# Design review: a nanobody against a Collinsella ATPase

Target, an ATPase from Collinsella (possibly a single domain): MGDLEIDFVAGRGGKPHYYQVALSVLDEATLRRELRPLELLGDAYPKTLLTLDRIGATDHNGIEQRSLVDWLLT

Starting nanobody, numbered sequentially: QVQLQESGGGLVQAGGSLRLSCAASGSLATISFTGWYRQAPGKEREFVAAIFSGGVTDYADSVKGRFTISRDNAKNTVYLQMNSLKPEDTAVYYCAVLFFRDIENAYWGQGTQVTVSS

A model of the two together, with the target as the first chain:
């Protein structure tokens, strides 16, 4: 984890929720780059990739991907 | 303490223009995202436009080409320039901001009414 950065960590009472924020991950190489920090955490705490892409919510092996603009509505 | 002040709404005839302002108390260097949303009577709140901390912008398809979001770093203010307004743009317009390191706590303004008459 030393060289990897998670954009945001949120949570309560020692139960983190990890977020990675990106402009777009429609490009496969970019997607893999943005997912890697979350994949390497190795724990079962929630992990979410937020992007400006306007596609429906999707999942990458337990890592949720959501539109940032829609996420703000919830 | 974060405060958002929206302004610039009003009554305008179809085809007209308005410029909305969202002034934040605090440094814009710490803001990750500023977005404009709108809610018409009887409808769900919907996305309009956003500007990301790096200057990248995004727009809903319904406003693309007519609306422009911009940021004035000197005034710590984000603007929404609305051109070629249509009656269907009538809504309460809200700004929302996310600060770096506080992503789960979005801050919303109180809203400004935009009314477009035909």
């Amino acid at each position: 984890m030393g060289d990897l950065e998670i954009d945001f960590v949120a949570g309560r009472g020692g139960k983190p929720h990890y977020y990675q924020v990106a402009l777009s991950v429609l490009d496969e190489a970019t997607l893999r780059r943005e997912l890697r920090p979350l994949e390497l955490l190795g724990d079962a705490y929630p992990k979410t990739l937020l992007t400006l892409d306007r596609i429906g919510a999707t999942d990458h092996n337990g890592i949720e991907q959501r539109s940032l603009v829609d996420w703000l509505l919830t | 303490q974060v405060q958002l002040q929206e302004s610039g709404g009003g009554l305008v005839q179809a085809g007209g223009s308005l410029r909305l302002s969202c002034a934040a108390s605090g440094s814009l260097a710490t803001i990750s995202f500023t977005g404009w949303y709108r809610q018409a009577p009887g409808k769900e709140r919907e996305f309009v436009a956003a500007i990301f901390s790096g200057g990248v912008t995004d727009y809903a398809d319904s406003v693309k080409g007519r609306f422009t979001i911009s940021r004035d770093n000197a005034k710590n203010t984000v603007y929404l320039q609305m051109n070629s307004l249509k009656p269907e743009d009538t809504a309460v317009y809200y700004c929302a901001v996310l600060f770096f390191r506080d992503i789960e706590n979005a801050y919303w303004g109180q809203g400004t009414q935009v009314t477009v008459s035909s």

All structures and changes in binding described here are computed predictions, not measurements.

## CDR2 and the base of CDR3

Carrying Y59K in CDR2, the nanobody is probably a stronger binder than the starting design, which has no reliable placement on the target. The backbone of Lys59 now hydrogen-bonds to target Arg54, although a backbone contact does not explain why the side chain matters. This candidate becomes the reference.

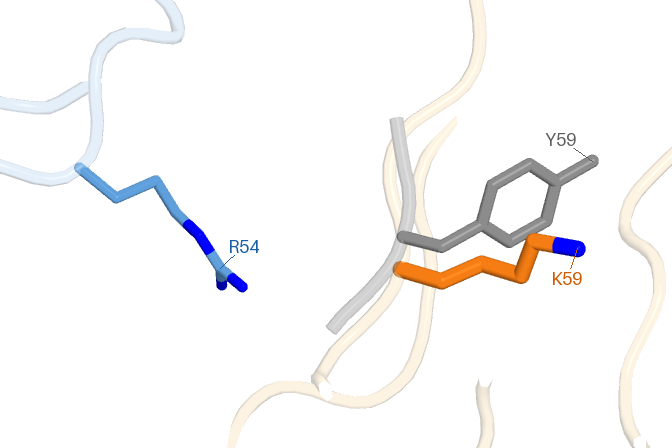
Y59K beside target Arg54, with the old side chain in gray, the new one in orange and the target residue in blue. Only one of the repeated predictions is pictured each time, with dashes for its possible hydrogen bonds; the text counts only contacts that most of the models share.

The A96D variant shows greatly reduced predicted binding. Ala96, at the base of CDR3, only grazes target Leu72, and with aspartate the nanobody has no convincing pose. A charge is probably costly so near a hydrophobic surface, and alanine stays.

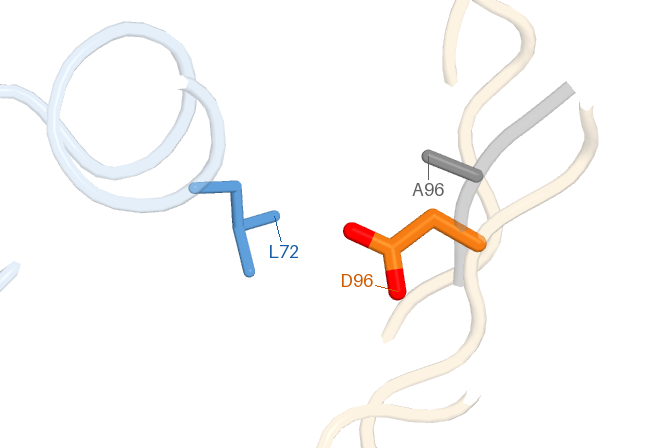
A96D beside target Leu72.

Together, F52S and S53A in CDR2 are predicted to make the nanobody bind far worse. Phe52 rests against target Leu4, Leu23, Leu52 and Leu68, whereas Ser53 has no lasting contact. The candidate cannot be placed reliably and is dropped. Losing the large nonpolar ring is the likelier cause, though neither mutation is tested alone.

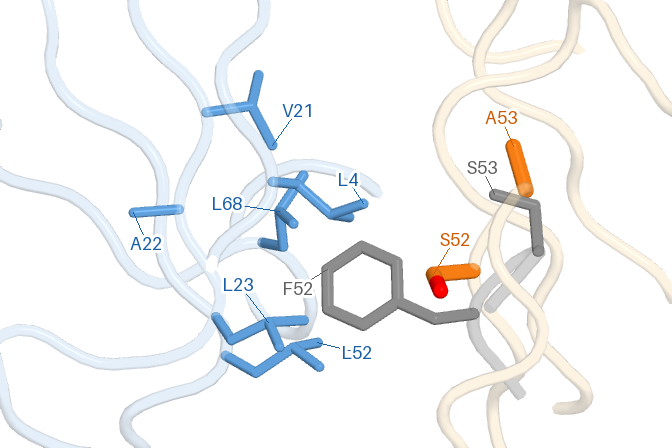
F52S and S53A with target Leu4, Leu23, Leu52 and Leu68.

## CDR1 and CDR3 along the target's helices and strands

If F33H is engineered into CDR1, the target is expected to find the nanobody a far looser partner. Phe33 lies against target Leu52, Leu68, Val69 and Leu72, and histidine leaves no dependable pose. This patch appears to need a nonpolar side chain more than it needs a ring. The reference stands.

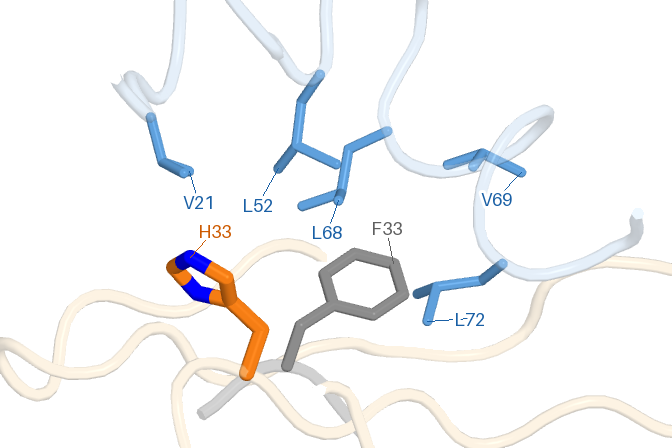
F33H with target Leu52, Leu68, Val69 and Leu72.

With E104Q in CDR3, the nanobody is probably a much weaker binder than the reference. Glu104 hydrogen-bonds to and leans on Tyr19 in a target strand, while the glutamine candidate finds no settled position. The two side chains are similar in shape, which suggests that the charged carboxylate matters, perhaps as the stronger hydrogen-bond acceptor. Glutamate is kept.

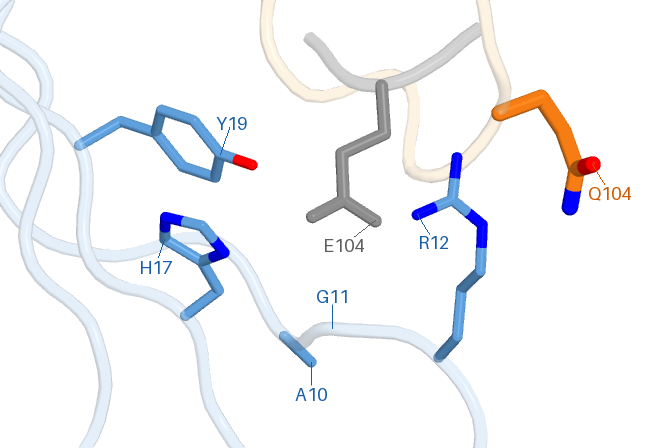
E104Q laid onto the reference pose, with target Ala10, Arg12, His17 and Tyr19.

The variant with V97T and I103V, both in CDR3, shows essentially unchanged predicted binding and is not adopted. Thr97 brushes target Leu72 as valine does. Val103 preserves isoleucine's packing against target Tyr19 and Leu50 and its backbone hydrogen bond to Trp71. Elsewhere, binder Leu98 reaches target Trp71 and binder Asp61 forms a salt bridge with target Arg54, but binder Lys64 brings a positive charge near that arginine.

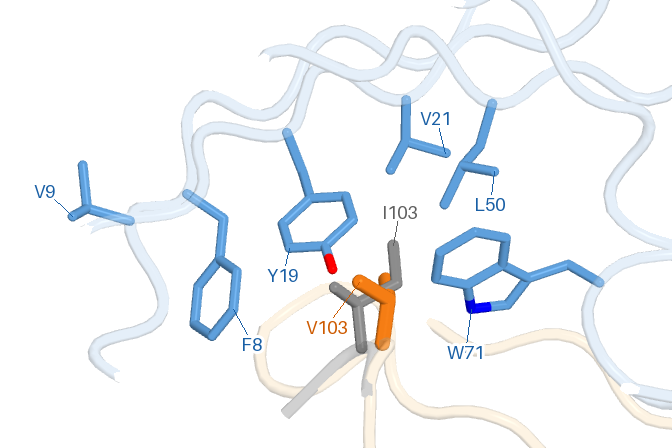
I103V with target Tyr19, Leu50 and Trp71.

## The CDR loops around the target's leucines

The pair F33K in CDR1 and F52W in CDR2 makes modelled binding far worse. Both phenylalanines contact target Leu52 and Leu68, among other nonpolar residues, and no credible pose survives their replacement. Lysine's charge, tryptophan's bulk or both could be responsible. Neither is retained.

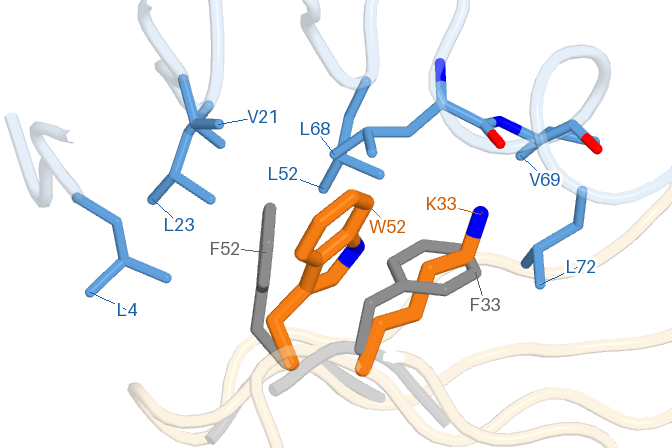
F33K and F52W laid onto the reference pose, with target Leu23, Leu52, Leu68 and Leu72.

If I31N in CDR1 and F52M in CDR2 are introduced, the target is predicted to find a tighter partner. Position 31 trades packing against target Leu4 for a hydrogen bond to target Glu5. Flexible, nonpolar Met52 also gives up Leu4 but keeps target Leu23, Leu52 and Leu68. Binder Leu98 gains target Trp71, binder Phe100 leaves target Leu68, and binder Lys64 approaches target Arg54. Neither mutation can be credited alone, and both enter the reference.

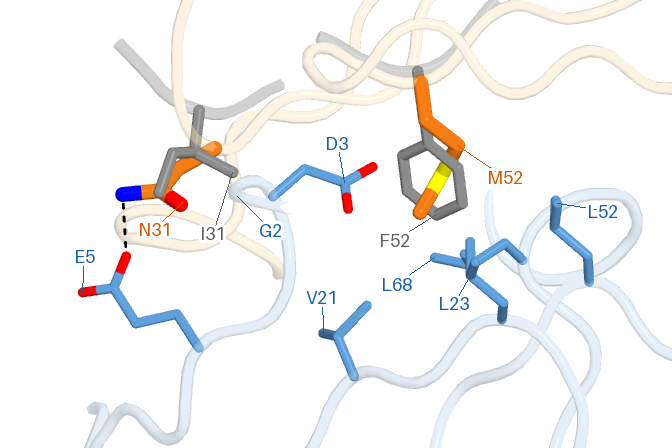
I31N and F52M with target Glu5, Leu23, Leu52 and Leu68.

Carrying M52L in CDR2 and R101E in CDR3, the nanobody probably binds no differently from the reference. The shorter leucine keeps target Leu52 but loses Leu23 and Leu68. Glu101 packs against target Phe8, where arginine merely skims Val9. Binder Phe100 regains target Leu68, and binder Lys64 moves away from target Arg54. Gains and losses may cancel, and the reference is unchanged.

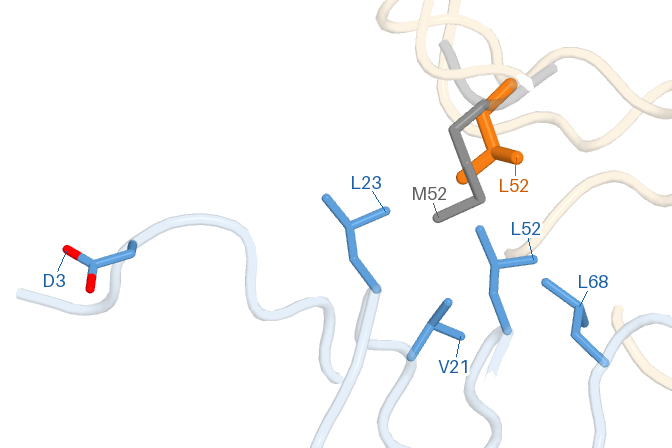
M52L with target Leu23, Leu52 and Leu68.

## CDR2, CDR1 and the target's loops

The variant with V56P and D58Y in CDR2 shows reduced predicted binding and is set aside. Proline loses valine's contact with target Leu23, and tyrosine exchanges a salt bridge to target Arg54 for a glancing touch on target Leu52. Binder Met52 also loses target Leu68, and binder Lys59 its backbone bond to Arg54. CDR2 seems to sit less well, even though binder Lys64 no longer crowds the arginine.

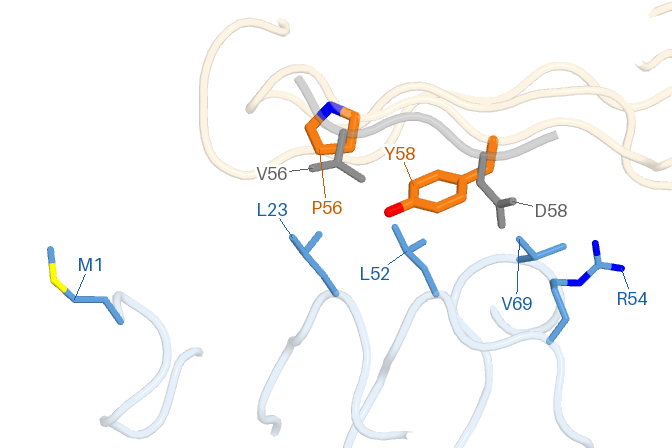
V56P and D58Y with target Leu23, Leu52 and Arg54.

S53R, also in CDR2, is predicted to make the nanobody bind worse. Serine has no consistent partner, and arginine only brushes target Asp7 and Val21, without forming a salt bridge. These contacts do not explain the loss. Serine stays.

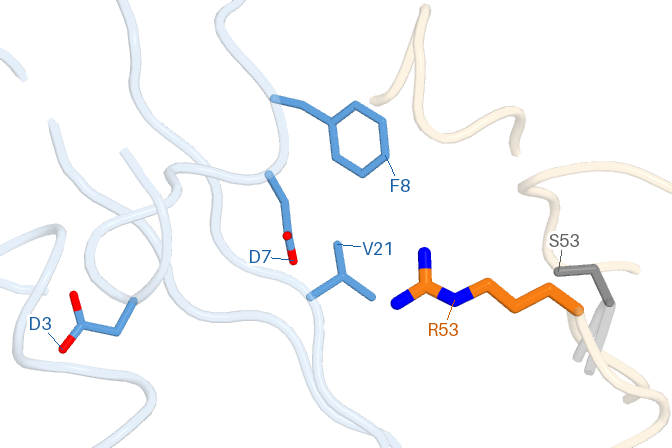
S53R with target Asp3, Asp7, Phe8 and Val21.

If F33P in CDR1 and D58E in CDR2 are built in, the nanobody is expected to be a far looser partner. The reference has Phe33 on the hydrophobic patch and Asp58 paired with target Arg54, while this candidate has no trustworthy pose. Proline may distort CDR1, and the longer glutamate may misplace the charge. Both are discarded.

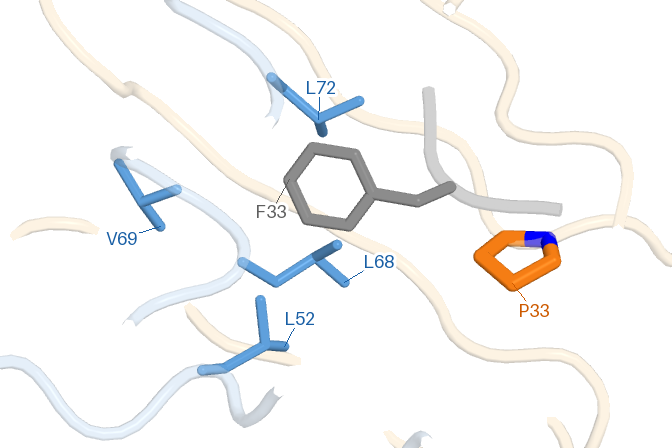
F33P with target Leu52, Leu68, Val69 and Leu72.

With K59N in CDR2, the nanobody is probably about as strong a binder as the reference. The backbone hydrogen bond to target Arg54 persists, and binder Asp61 gains a salt bridge to the same residue. Lysine's positive charge therefore seems dispensable, although the reference keeps Lys59.

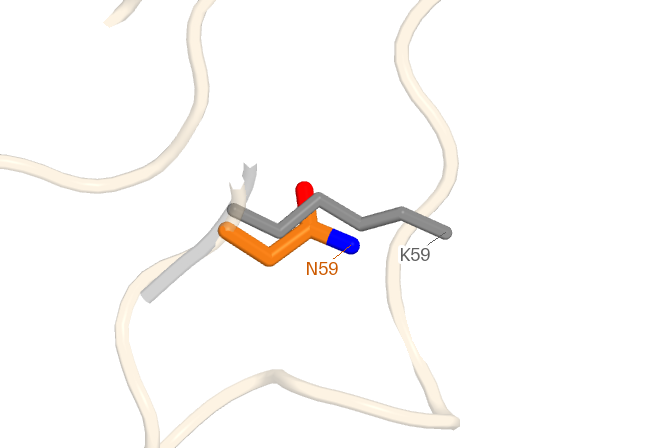
K59N, with no target residue near enough to be drawn.

## The hydrophobic patch and its CDR3 flank

The variant with F33I in CDR1 and R101E in CDR3 shows improved predicted binding and becomes the reference. Ile33 keeps target Leu68 but gives up Leu52, Val69 and Leu72, while Glu101 again replaces a faint touch on target Val9 with packing against Phe8. Binder Phe100 regains target Leu68, framework Trp108 shifts from target Leu72 to Leu73, and binder Leu98 loses target Trp71. The smaller isoleucine may let neighboring residues settle better, but neither mutation is isolated.

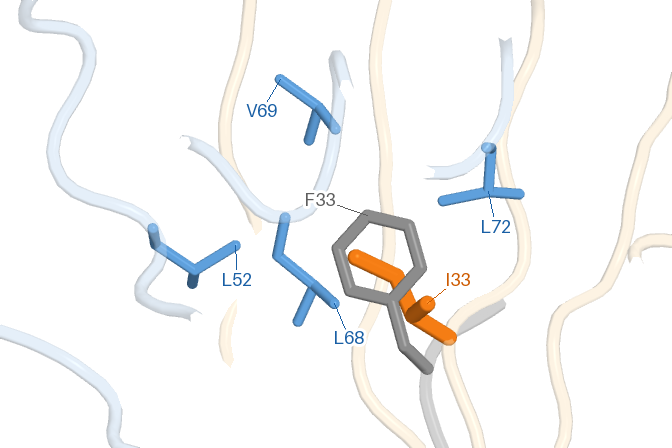
F33I with target Leu52, Leu68, Val69 and Leu72.

N105D in CDR3 makes no appreciable difference to modelled binding. Neither asparagine nor aspartate holds a contact with the target, which probably explains why the added charge is tolerated. It is not carried forward.

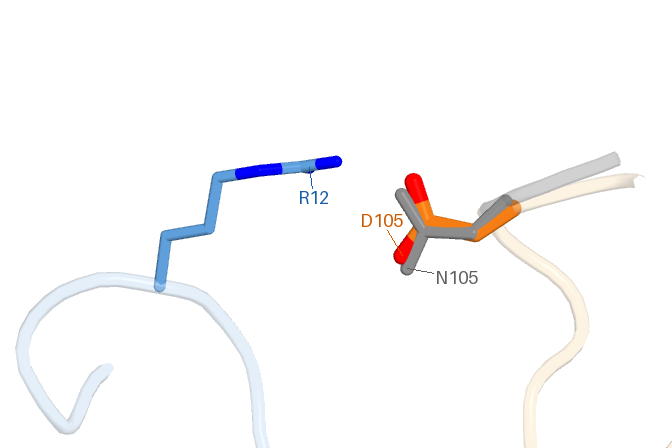
N105D with target Arg12.

If M52N in CDR2 and A96Y in CDR3 are introduced, the target is predicted to find a much looser partner. Met52 normally spans target Leu23, Leu52 and Leu68, and Ala96 just reaches target Leu72. The candidate has no reliable placement and is rejected. Asparagine may be too polar for the leucines, tyrosine too large for alanine's space, or both.

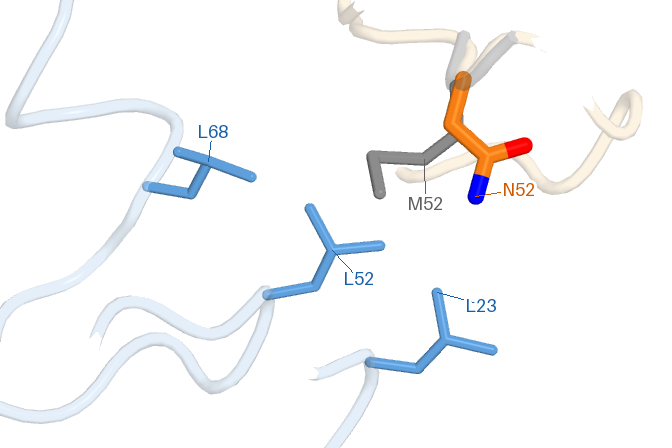
M52N laid onto the reference pose, with target Leu23, Leu52 and Leu68.

Carrying M52L in CDR2 and A106N in CDR3, the nanobody is probably a weaker binder than the reference. Leucine again reaches only target Leu52. Asn106 replaces alanine's packing against target Leu72 with hydrogen bonds to the backbone of Leu72 and Thr74. Binder Ile33 and Phe100 pick up target Leu72 and Ile6, respectively, but the new contacts apparently do not repay the lost packing. Either mutation may contribute, and neither is kept.

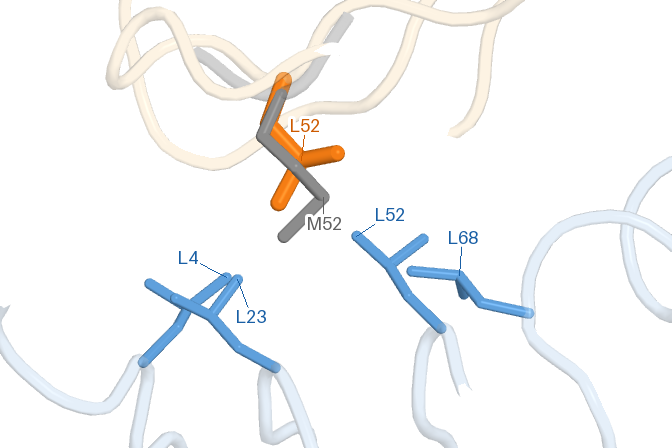
M52L with target Leu4, Leu23, Leu52 and Leu68.

## The interface as a whole

The best design carries I31N, F33I, F52M, Y59K and R101E. It is predicted to bind far better than the starting nanobody, with moderate confidence in the modelled interface.

Its sequence: QVQLQESGGGLVQAGGSLRLSCAASGSLATNSITGWYRQAPGKEREFVAAIMSGGVTDKADSVKGRFTISRDNAKNTVYLQMNSLKPEDTAVYYCAVLFFEDIENAYWGQGTQVTVSS

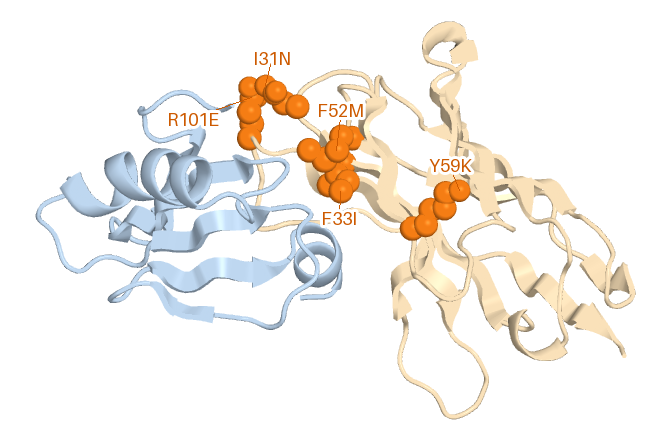
The final complex, with the target in pale blue, the nanobody in pale orange and side chains that differ from the start as orange spheres.

The predictions favor nonpolar coverage of the target's leucine-rich surface. Binder Ile33, Met52 and Val56 provide it from CDR1 and CDR2, and Leu98, Phe100 and Ala106 from CDR3. Framework Tyr37, Arg45, Phe47 and Trp108 add contacts around target Val69, Leu72 and Leu73, although no mutation tests them.

Around target Arg54, the favored arrangement has acidic binder residues at 58 and 61 and a backbone hydrogen bond from 59, where lysine or asparagine serves. Along the target's strands, it has Glu104 bonded to target Tyr19, Glu101 against target Phe8, and isoleucine or valine at 103. Binder position 105 accepts asparagine or aspartate.

The clearest changes to avoid are histidine at 33, aspartate at 96, glutamine at 104 and, less severely, arginine at 53. On the weaker evidence of paired mutations, the predictions also disfavor lysine or proline at 33, small polar residues or tryptophan at 52, a bulky residue at 96, and disturbing Val56, Asp58 or Ala106.